User: The site on FlgB, a flagellar basal body rod protein from a Planctomycetota bacterium, is mostly helical and mixes leucines and aromatic rings with charged and polar side chains. How can a nanobody cover the greasy parts without leaving buried polar groups unpaired?

Target: MDDPRLTVLTRLMDVAVQRQQVHAGNLANVNTPGYKARALAFNDAFNQALDEQGLDRALAVRPEVYEPLATPADPDGNDVSSEREVAALAKNKLLFDTYSQLARGKMRLLNTAMTAAPGG

Starting nanobody: QVQLQESGGGLVQAGGSLRLSCAASGSNTIPAFMGWYRQAPGKLRELVAAITANDFEAYADSVKGRFTISRDNAKNTVYLQMNSLKAEDTAVYYCNAETFSYFAGKEYWGQGTQVTVSS

Folding the sequences together gives this model.
Amino acid sequence: MDDPRLTVLTRLMDVAVQRQQVHAGNLANVNTPGYKARALAFNDAFNQALDEQGLDRALAVRPEVYEPLATPADPDGNDVSSEREVAALAKNKLLFDTYSQLARGKMRLLNTAMTAAPGG
Amino acid sequence: QVQLQESGGGLVQAGGSLRLSCAASGSNTIPAFMGWYRQAPGKLRELVAAITANDFEAYADSVKGRFTISRDNAKNTVYLQMNSLKAEDTAVYYCNAETFSYFAGKEYWGQGTQVTVSS
């Protein structure tokens, strides 16, 4: 499949699936002593590579799991906030559904929005 | 880039209605995601309602049945109709958009508009 728009959308959906698994994993460990919440970094690296180096290099960017350390840990060292994780899952689901609908071509008004190279 | 202009905030009595508008400019592309967030004093910013370019809608539990999000594609504008307003709805409301142009998602925020619900 040679349509760069579909290639980008497929990549974004794959990343969204990975992000969903990360946040679901955090929730599954809300009571695990010492557990640190994880997040997935991707969008900034992808967008920077696309802007500076082009689509082929952007598509080579891989998502990276990291620990944000952005919430207070409880006494057992666990820093998972269930409220924050649920909010992240909800936003990620909305974005995944959007990418899926675009990939299926149901949103014809947006079919030209994903041009291959930002010109600046 | 994309610029978001919010309007429609103000003072309203409890039980009343208000309609917020958020106009997106600076691009011919319809944003893939547009949403309203709110932030009350001393609280974190929370998602209130969102709409996708294909009209999929999501709402926070606290506003379901009272708030309705909608979109006018000709004007690149999203609306939040707020009915049965309560004091707890008092907050600064922010428009948020995520475009799907050349990037893996580029997020934009409006300046915020104050909504105050009095008894």

Reply: The starting design approaches it with all three CDR loops. Its Phe33 lies against target Leu94 and Leu95, its CDR3 backbone hydrogen bonds to target Asn43 and Asn47, and its Glu107 forms a salt bridge with target Lys91. Numbering is sequential along each chain, with no antibody scheme. All structures and all effects of edits here are computed by a model, not measured.

User: What does T52E do in CDR2?

Reply: Predicted affinity falls, so the starting design remains the baseline, the best so far. Binder Thr52 only grazes target Leu94 and Thr98, and with glutamate the model cannot place the nanobody reliably. A charge may be costly beside that leucine, though there is no dependable structure to check.

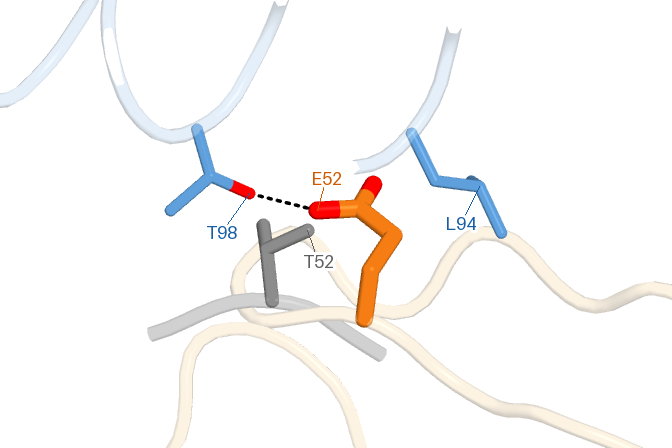
T52E beside target Leu94 and Thr98, with the old side chain gray, the new one orange and target residues blue. Here and below, any dashes link polar atoms that lie close in one sampled model; the discussion ignores those that don't recur across predictions.

User: And S101M, in CDR3?

Reply: The prediction hardly moves, and the edit is dropped. The serine brushes target Met114, whereas methionine rests on target Arg5 and Val8. Elsewhere, binder Thr52 gains a hydrogen bond to target Thr98 and binder Glu98 leaves target Leu95, so the changes may cancel.

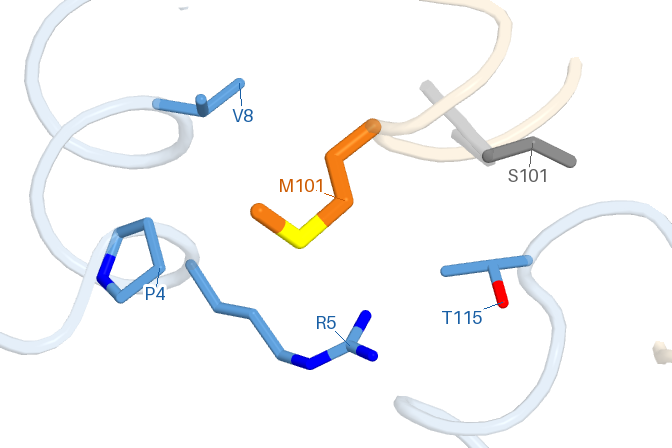
S101M near target Arg5 and Val8, with the old binder laid onto the new pose.

User: How does G105L fare in the same loop?

Reply: It is a predicted gain and becomes the baseline. Leucine keeps the glycine's backbone hydrogen bond to target Asn47 and adds packing against target Leu12, Phe42, Asn43 and Phe46. Filling this largely hydrophobic patch probably outweighs the packing lost by binder Glu98 and Ala104.

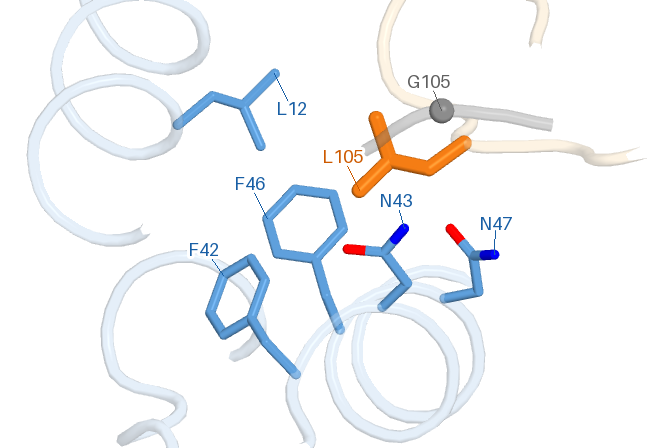
G105L among target Leu12, Phe42, Asn43, Phe46 and Asn47.

User: What about K106Y next door?

Reply: That is computed to be unfavorable, so lysine stays. Binder Lys106 has no steady partner, and tyrosine only skims target Asn47 and Asp51. Such light contacts do not explain the loss.

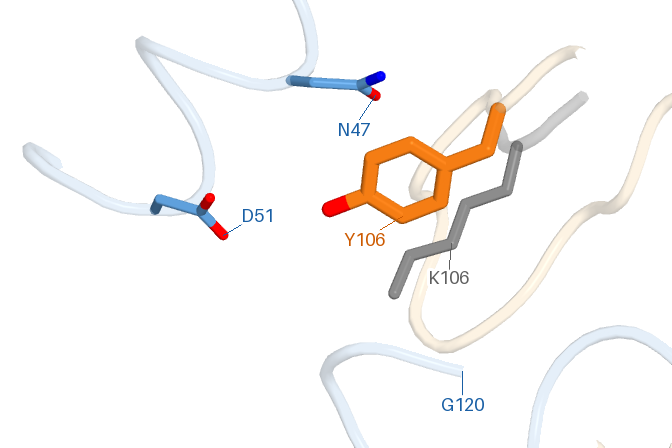
K106Y with target Asn47, Asp51 and Gly120.

User: Suppose T29Y, T52I, A53Y and L105S come in one step.

Reply: The design is far less likely to bind, by the model, and all are discarded. In the baseline, binder Thr29 meets target Ala113 and Met114, binder Thr52 meets target Leu94, and binder Leu105 fills its patch, while binder Ala53 has no lasting contact. The variant has no trustworthy pose. Losing the leucine is a plausible cause, but no edit is isolated.

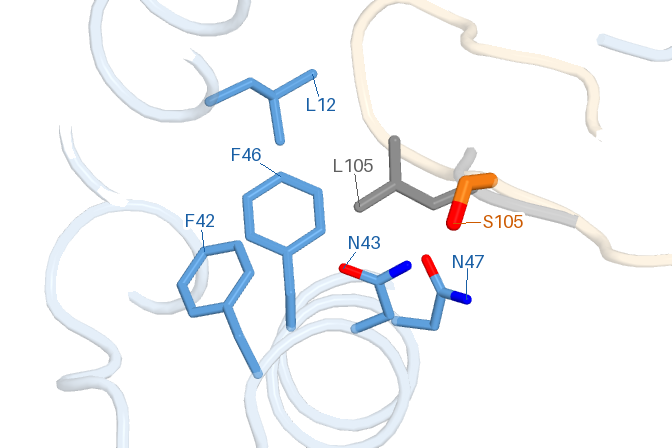
L105S near target Leu12, Phe42 and Phe46, with the variant laid onto the earlier design's pose.

User: What happens with F33V in CDR1?

Reply: Predicted affinity rises, and valine is carried forward. The phenylalanine presses on target Lys91, Leu94 and Leu95, while valine only just reaches target Leu95 and Thr98. However, binder Arg45 gains a backbone hydrogen bond with target Arg84, and binder Phe100 gains packing on target Leu102. The smaller side chain may let the rest of the nanobody settle better, even though binder Glu46 nears the like charge of target Glu83.

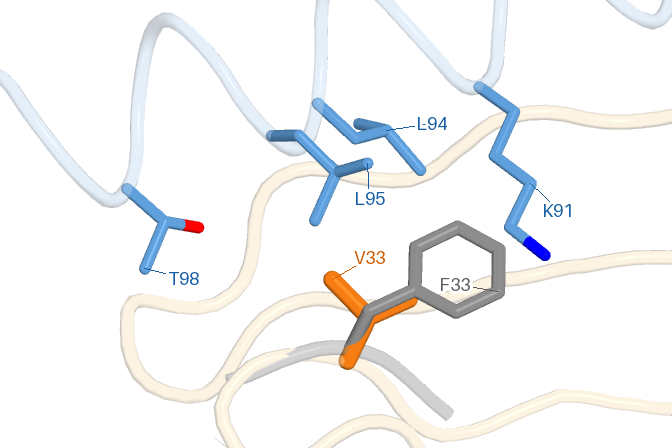
F33V facing target Lys91, Leu94, Leu95 and Thr98.

User: And N54F together with E98N?

Reply: The pair is computed to be favorable and joins the baseline. In CDR2, Asn54 scarcely meets target Gln101, but phenylalanine spreads over target Thr98, Gln101, Leu102 and Lys106. In CDR3, Asn98 replaces the glutamate's salt bridge to target Lys91 with a hydrogen bond and leans on target Leu95. Binder Asn96 also bonds to that lysine, while binder Arg45 loses its bond. Either edit, or both, could be responsible.

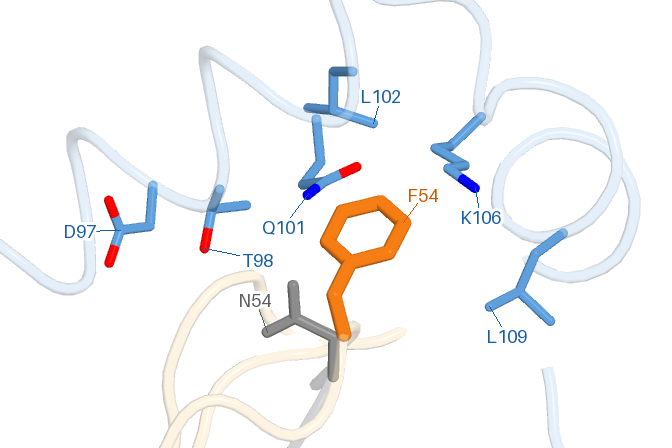
N54F with target Thr98, Gln101, Leu102 and Lys106.

User: What of V33L with A58P?

Reply: This step brings a large predicted loss, and neither is kept. Binder Val33 by now contacts target Lys91, Leu94 and Leu95, of which leucine retains only Leu94. Proline in CDR2 touches that same residue, as alanine does. Binder Ala50 gains packing, but binder Leu47, Thr52 and Phe54 each lose some. Extra bulk or proline's constrained backbone could be upsetting the fit.

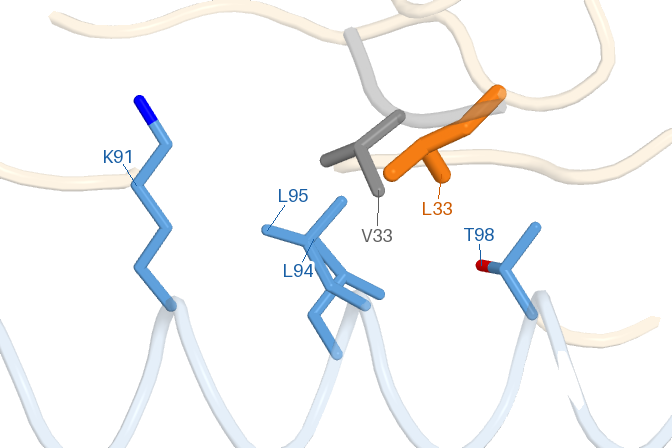
V33L beside target Lys91, Leu94, Leu95 and Thr98.

User: How about F56T in CDR2?

Reply: By the model, this design is more likely to bind, so it is the new baseline. The phenylalanine lies on target Asp97 and Gln101, whereas threonine sits against target Leu94. A small polar side chain probably suits the neighborhood of an aspartate better than a greasy ring does.

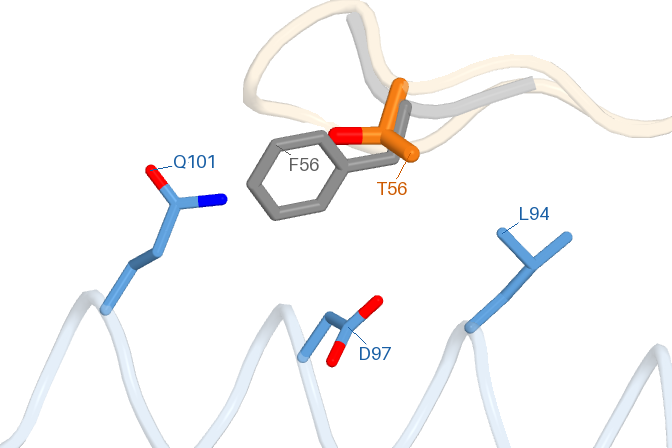
F56T near target Leu94, Asp97 and Gln101.

User: What does A58I do?

Reply: It lowers predicted affinity, and alanine stays. Isoleucine keeps the contact with target Leu94 and adds target Ala90, so the contacts alone do not account for the result. The space may be too tight for a branched side chain.

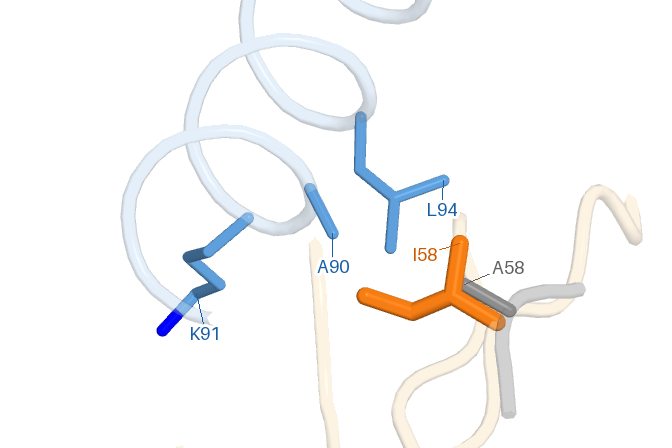
A58I with target Ala90, Lys91 and Leu94.

User: Now take P31V, T52N, F100L and F103D together.

Reply: They give a predicted gain, and all enter the baseline. The pose shifts. Binder Asn52 keeps the threonine's packing on target Leu94 and adds hydrogen bonds to that residue's backbone and to target Asp97. Binder position 31 has no steady contact before or after.

In CDR3, Phe100 had covered target Val8, Leu9, Leu12 and Leu102, while Leu100 rests on target Tyr99. Binder Phe103 had covered target Pro4, Arg5, Val8 and Leu55, while the aspartate merely grazes target Leu50. Binder Ile30 reaches target Leu102, binder Arg45 regains its bond, and binder Val33 leaves target Lys91. The new hydrogen bonds may repay the lost aromatic packing, but the credit belongs to the group.

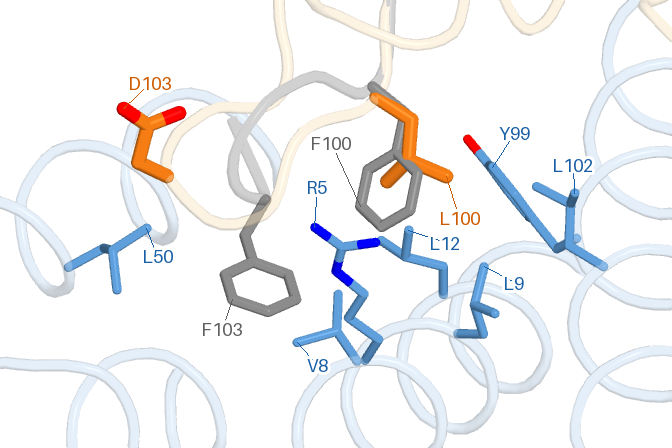
F100L and F103D with target Arg5, Val8, Leu50, Tyr99 and Leu102.

User: What comes of Y102H in CDR3?

Reply: Predicted affinity is about level, so tyrosine remains. Both rings sit lightly by target Arg5 and Leu50, and tyrosine also brushes target Leu55. Neither seems to contribute much.

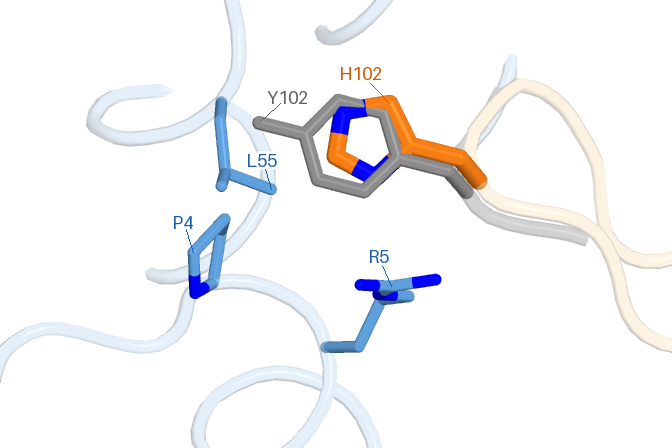
Y102H near target Pro4, Arg5 and Leu55.

User: And K106Y on the present baseline?

Reply: This time it is computed to be neutral, and again it is not kept. The pose shifts, and tyrosine packs against target Asn47, which lysine only skims. The same edit was a predicted loss earlier, which suggests that its effect depends on the surrounding interface.

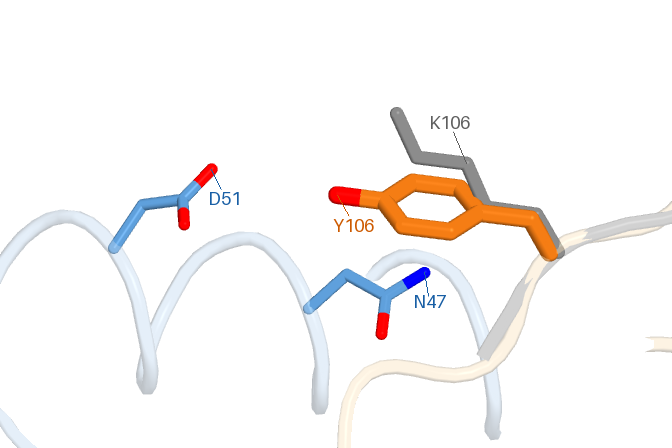
K106Y beside target Asn47 and Asp51.

User: What about A32K, F54P, L100Y and A104V in one step?

Reply: Predicted affinity falls sharply, and the baseline stands. In a shifted pose, binder Lys32 touches target Thr98 and Leu102 but lacks the alanine's backbone hydrogen bond to Thr98. Binder Pro54 keeps target Gln101 but gives up target Thr98 and Leu102. Binder Tyr100 moves from target Tyr99 to Val8, Leu9, Leu102 and the backbone of Arg5, and binder Val104 settles on target Leu50.

Binder Asn52 and Thr56 both lose their hydrogen bonds to target Asp97. The new packing apparently cannot replace what is lost, though no single edit can be blamed.

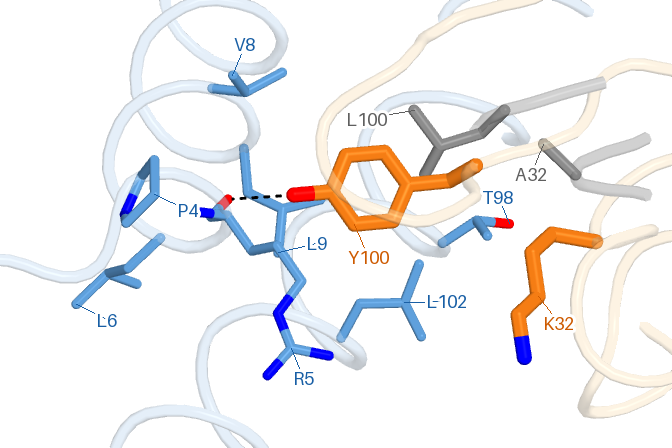
L100Y and A32K with target Arg5, Val8, Leu9, Thr98 and Leu102.

User: And L100I alone?

Reply: The model sees little difference, so leucine stays. Both isomers lie against target Tyr99 and appear interchangeable there. Binder Tyr102 picks up target Arg5 without evident benefit.

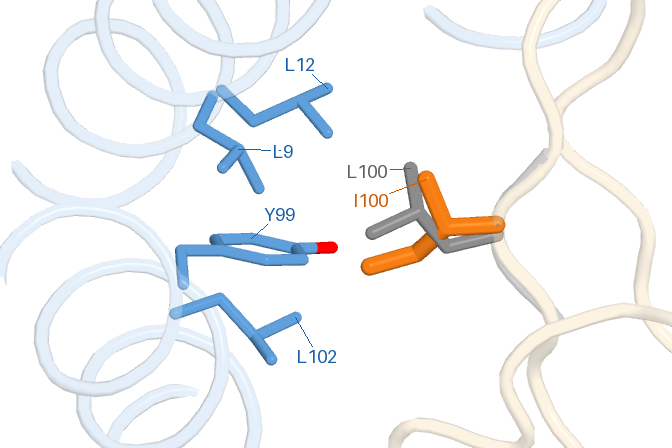
L100I among target Leu9, Leu12, Tyr99 and Leu102.

User: How does A104S fare?

Reply: It is neither a predicted gain nor a loss, and is left out. Either residue makes only glancing contact with target Asn47 and Leu50, as expected at an interface edge. A new hydrogen bond from binder Asn52 to target Thr98 does not tip the balance.

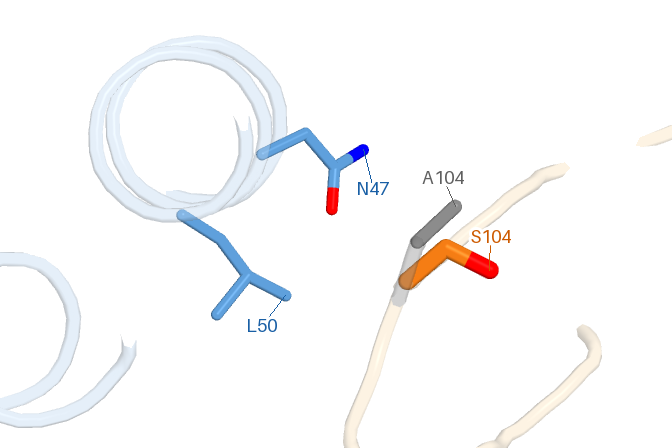
A104S near target Asn47 and Leu50.

User: What do A32L, D55G, E57T and D103G do together?

Reply: The design is about as likely to bind as before, by the model, and none is adopted. Binder Leu32 preserves the backbone bond and packing with target Thr98 and adds target Leu95 and Tyr99. Meanwhile binder Ile30, Asn98 and Leu100 lose packing, so the leucine may simply be taking over from its neighbors. The other edited positions touch the target faintly or not at all.

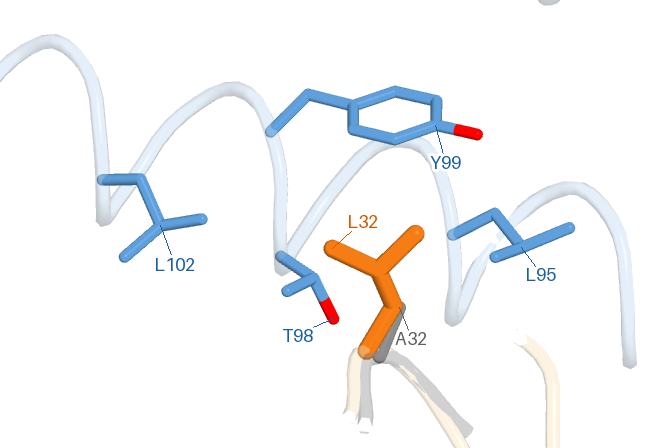
A32L with target Leu95, Thr98, Tyr99 and Leu102.

User: Where does that leave the design?

Reply: The overall best carries P31V, F33V, T52N, N54F, F56T, E98N, F100L, F103D and G105L. By the model it is far more likely to bind than the start, and its interface is confidently predicted.

Final nanobody: QVQLQESGGGLVQAGGSLRLSCAASGSNTIVAVMGWYRQAPGKLRELVAAINAFDTEAYADSVKGRFTISRDNAKNTVYLQMNSLKAEDTAVYYCNANTLSYDALKEYWGQGTQVTVSS

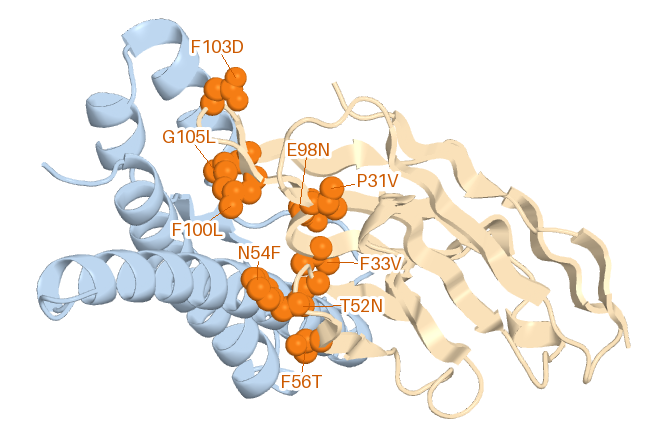
The whole final complex, with the target pale blue, the binder pale orange and side chains that differ from the start as orange spheres.

User: So what does this target want from a binder?

Reply: The predictions favor hydrophobic side chains of well-matched size. Binder Leu105 fills the patch around target Leu12, Phe42 and Phe46. Small residues, binder Val33, Thr56 and Ala58, suit the surface around target Leu94. Binder Phe54 covers target Thr98, Gln101 and Leu102, and leucine or isoleucine at binder position 100 meets target Tyr99, although Phe54 and Leu100 both arrived in combined steps.

Around that packing, they favor polar partners for the target's charges: binder Tyr37, Asn96, Asn98 and Glu107 for target Lys91, and binder Asn52 and Thr56 for target Asp97. Backbone hydrogen bonds also link binder Ala32, Arg45 and Leu105 to target Thr98, Arg84 and Asn47, respectively.

On the binder, the predictions disfavor glutamate at 52, phenylalanine at 33 or 56, and isoleucine at 58. Prolines in CDR2 are suspect too, though they appear only alongside other edits. Added contact alone often brings no predicted gain, particularly along the lightly touching parts of CDR3.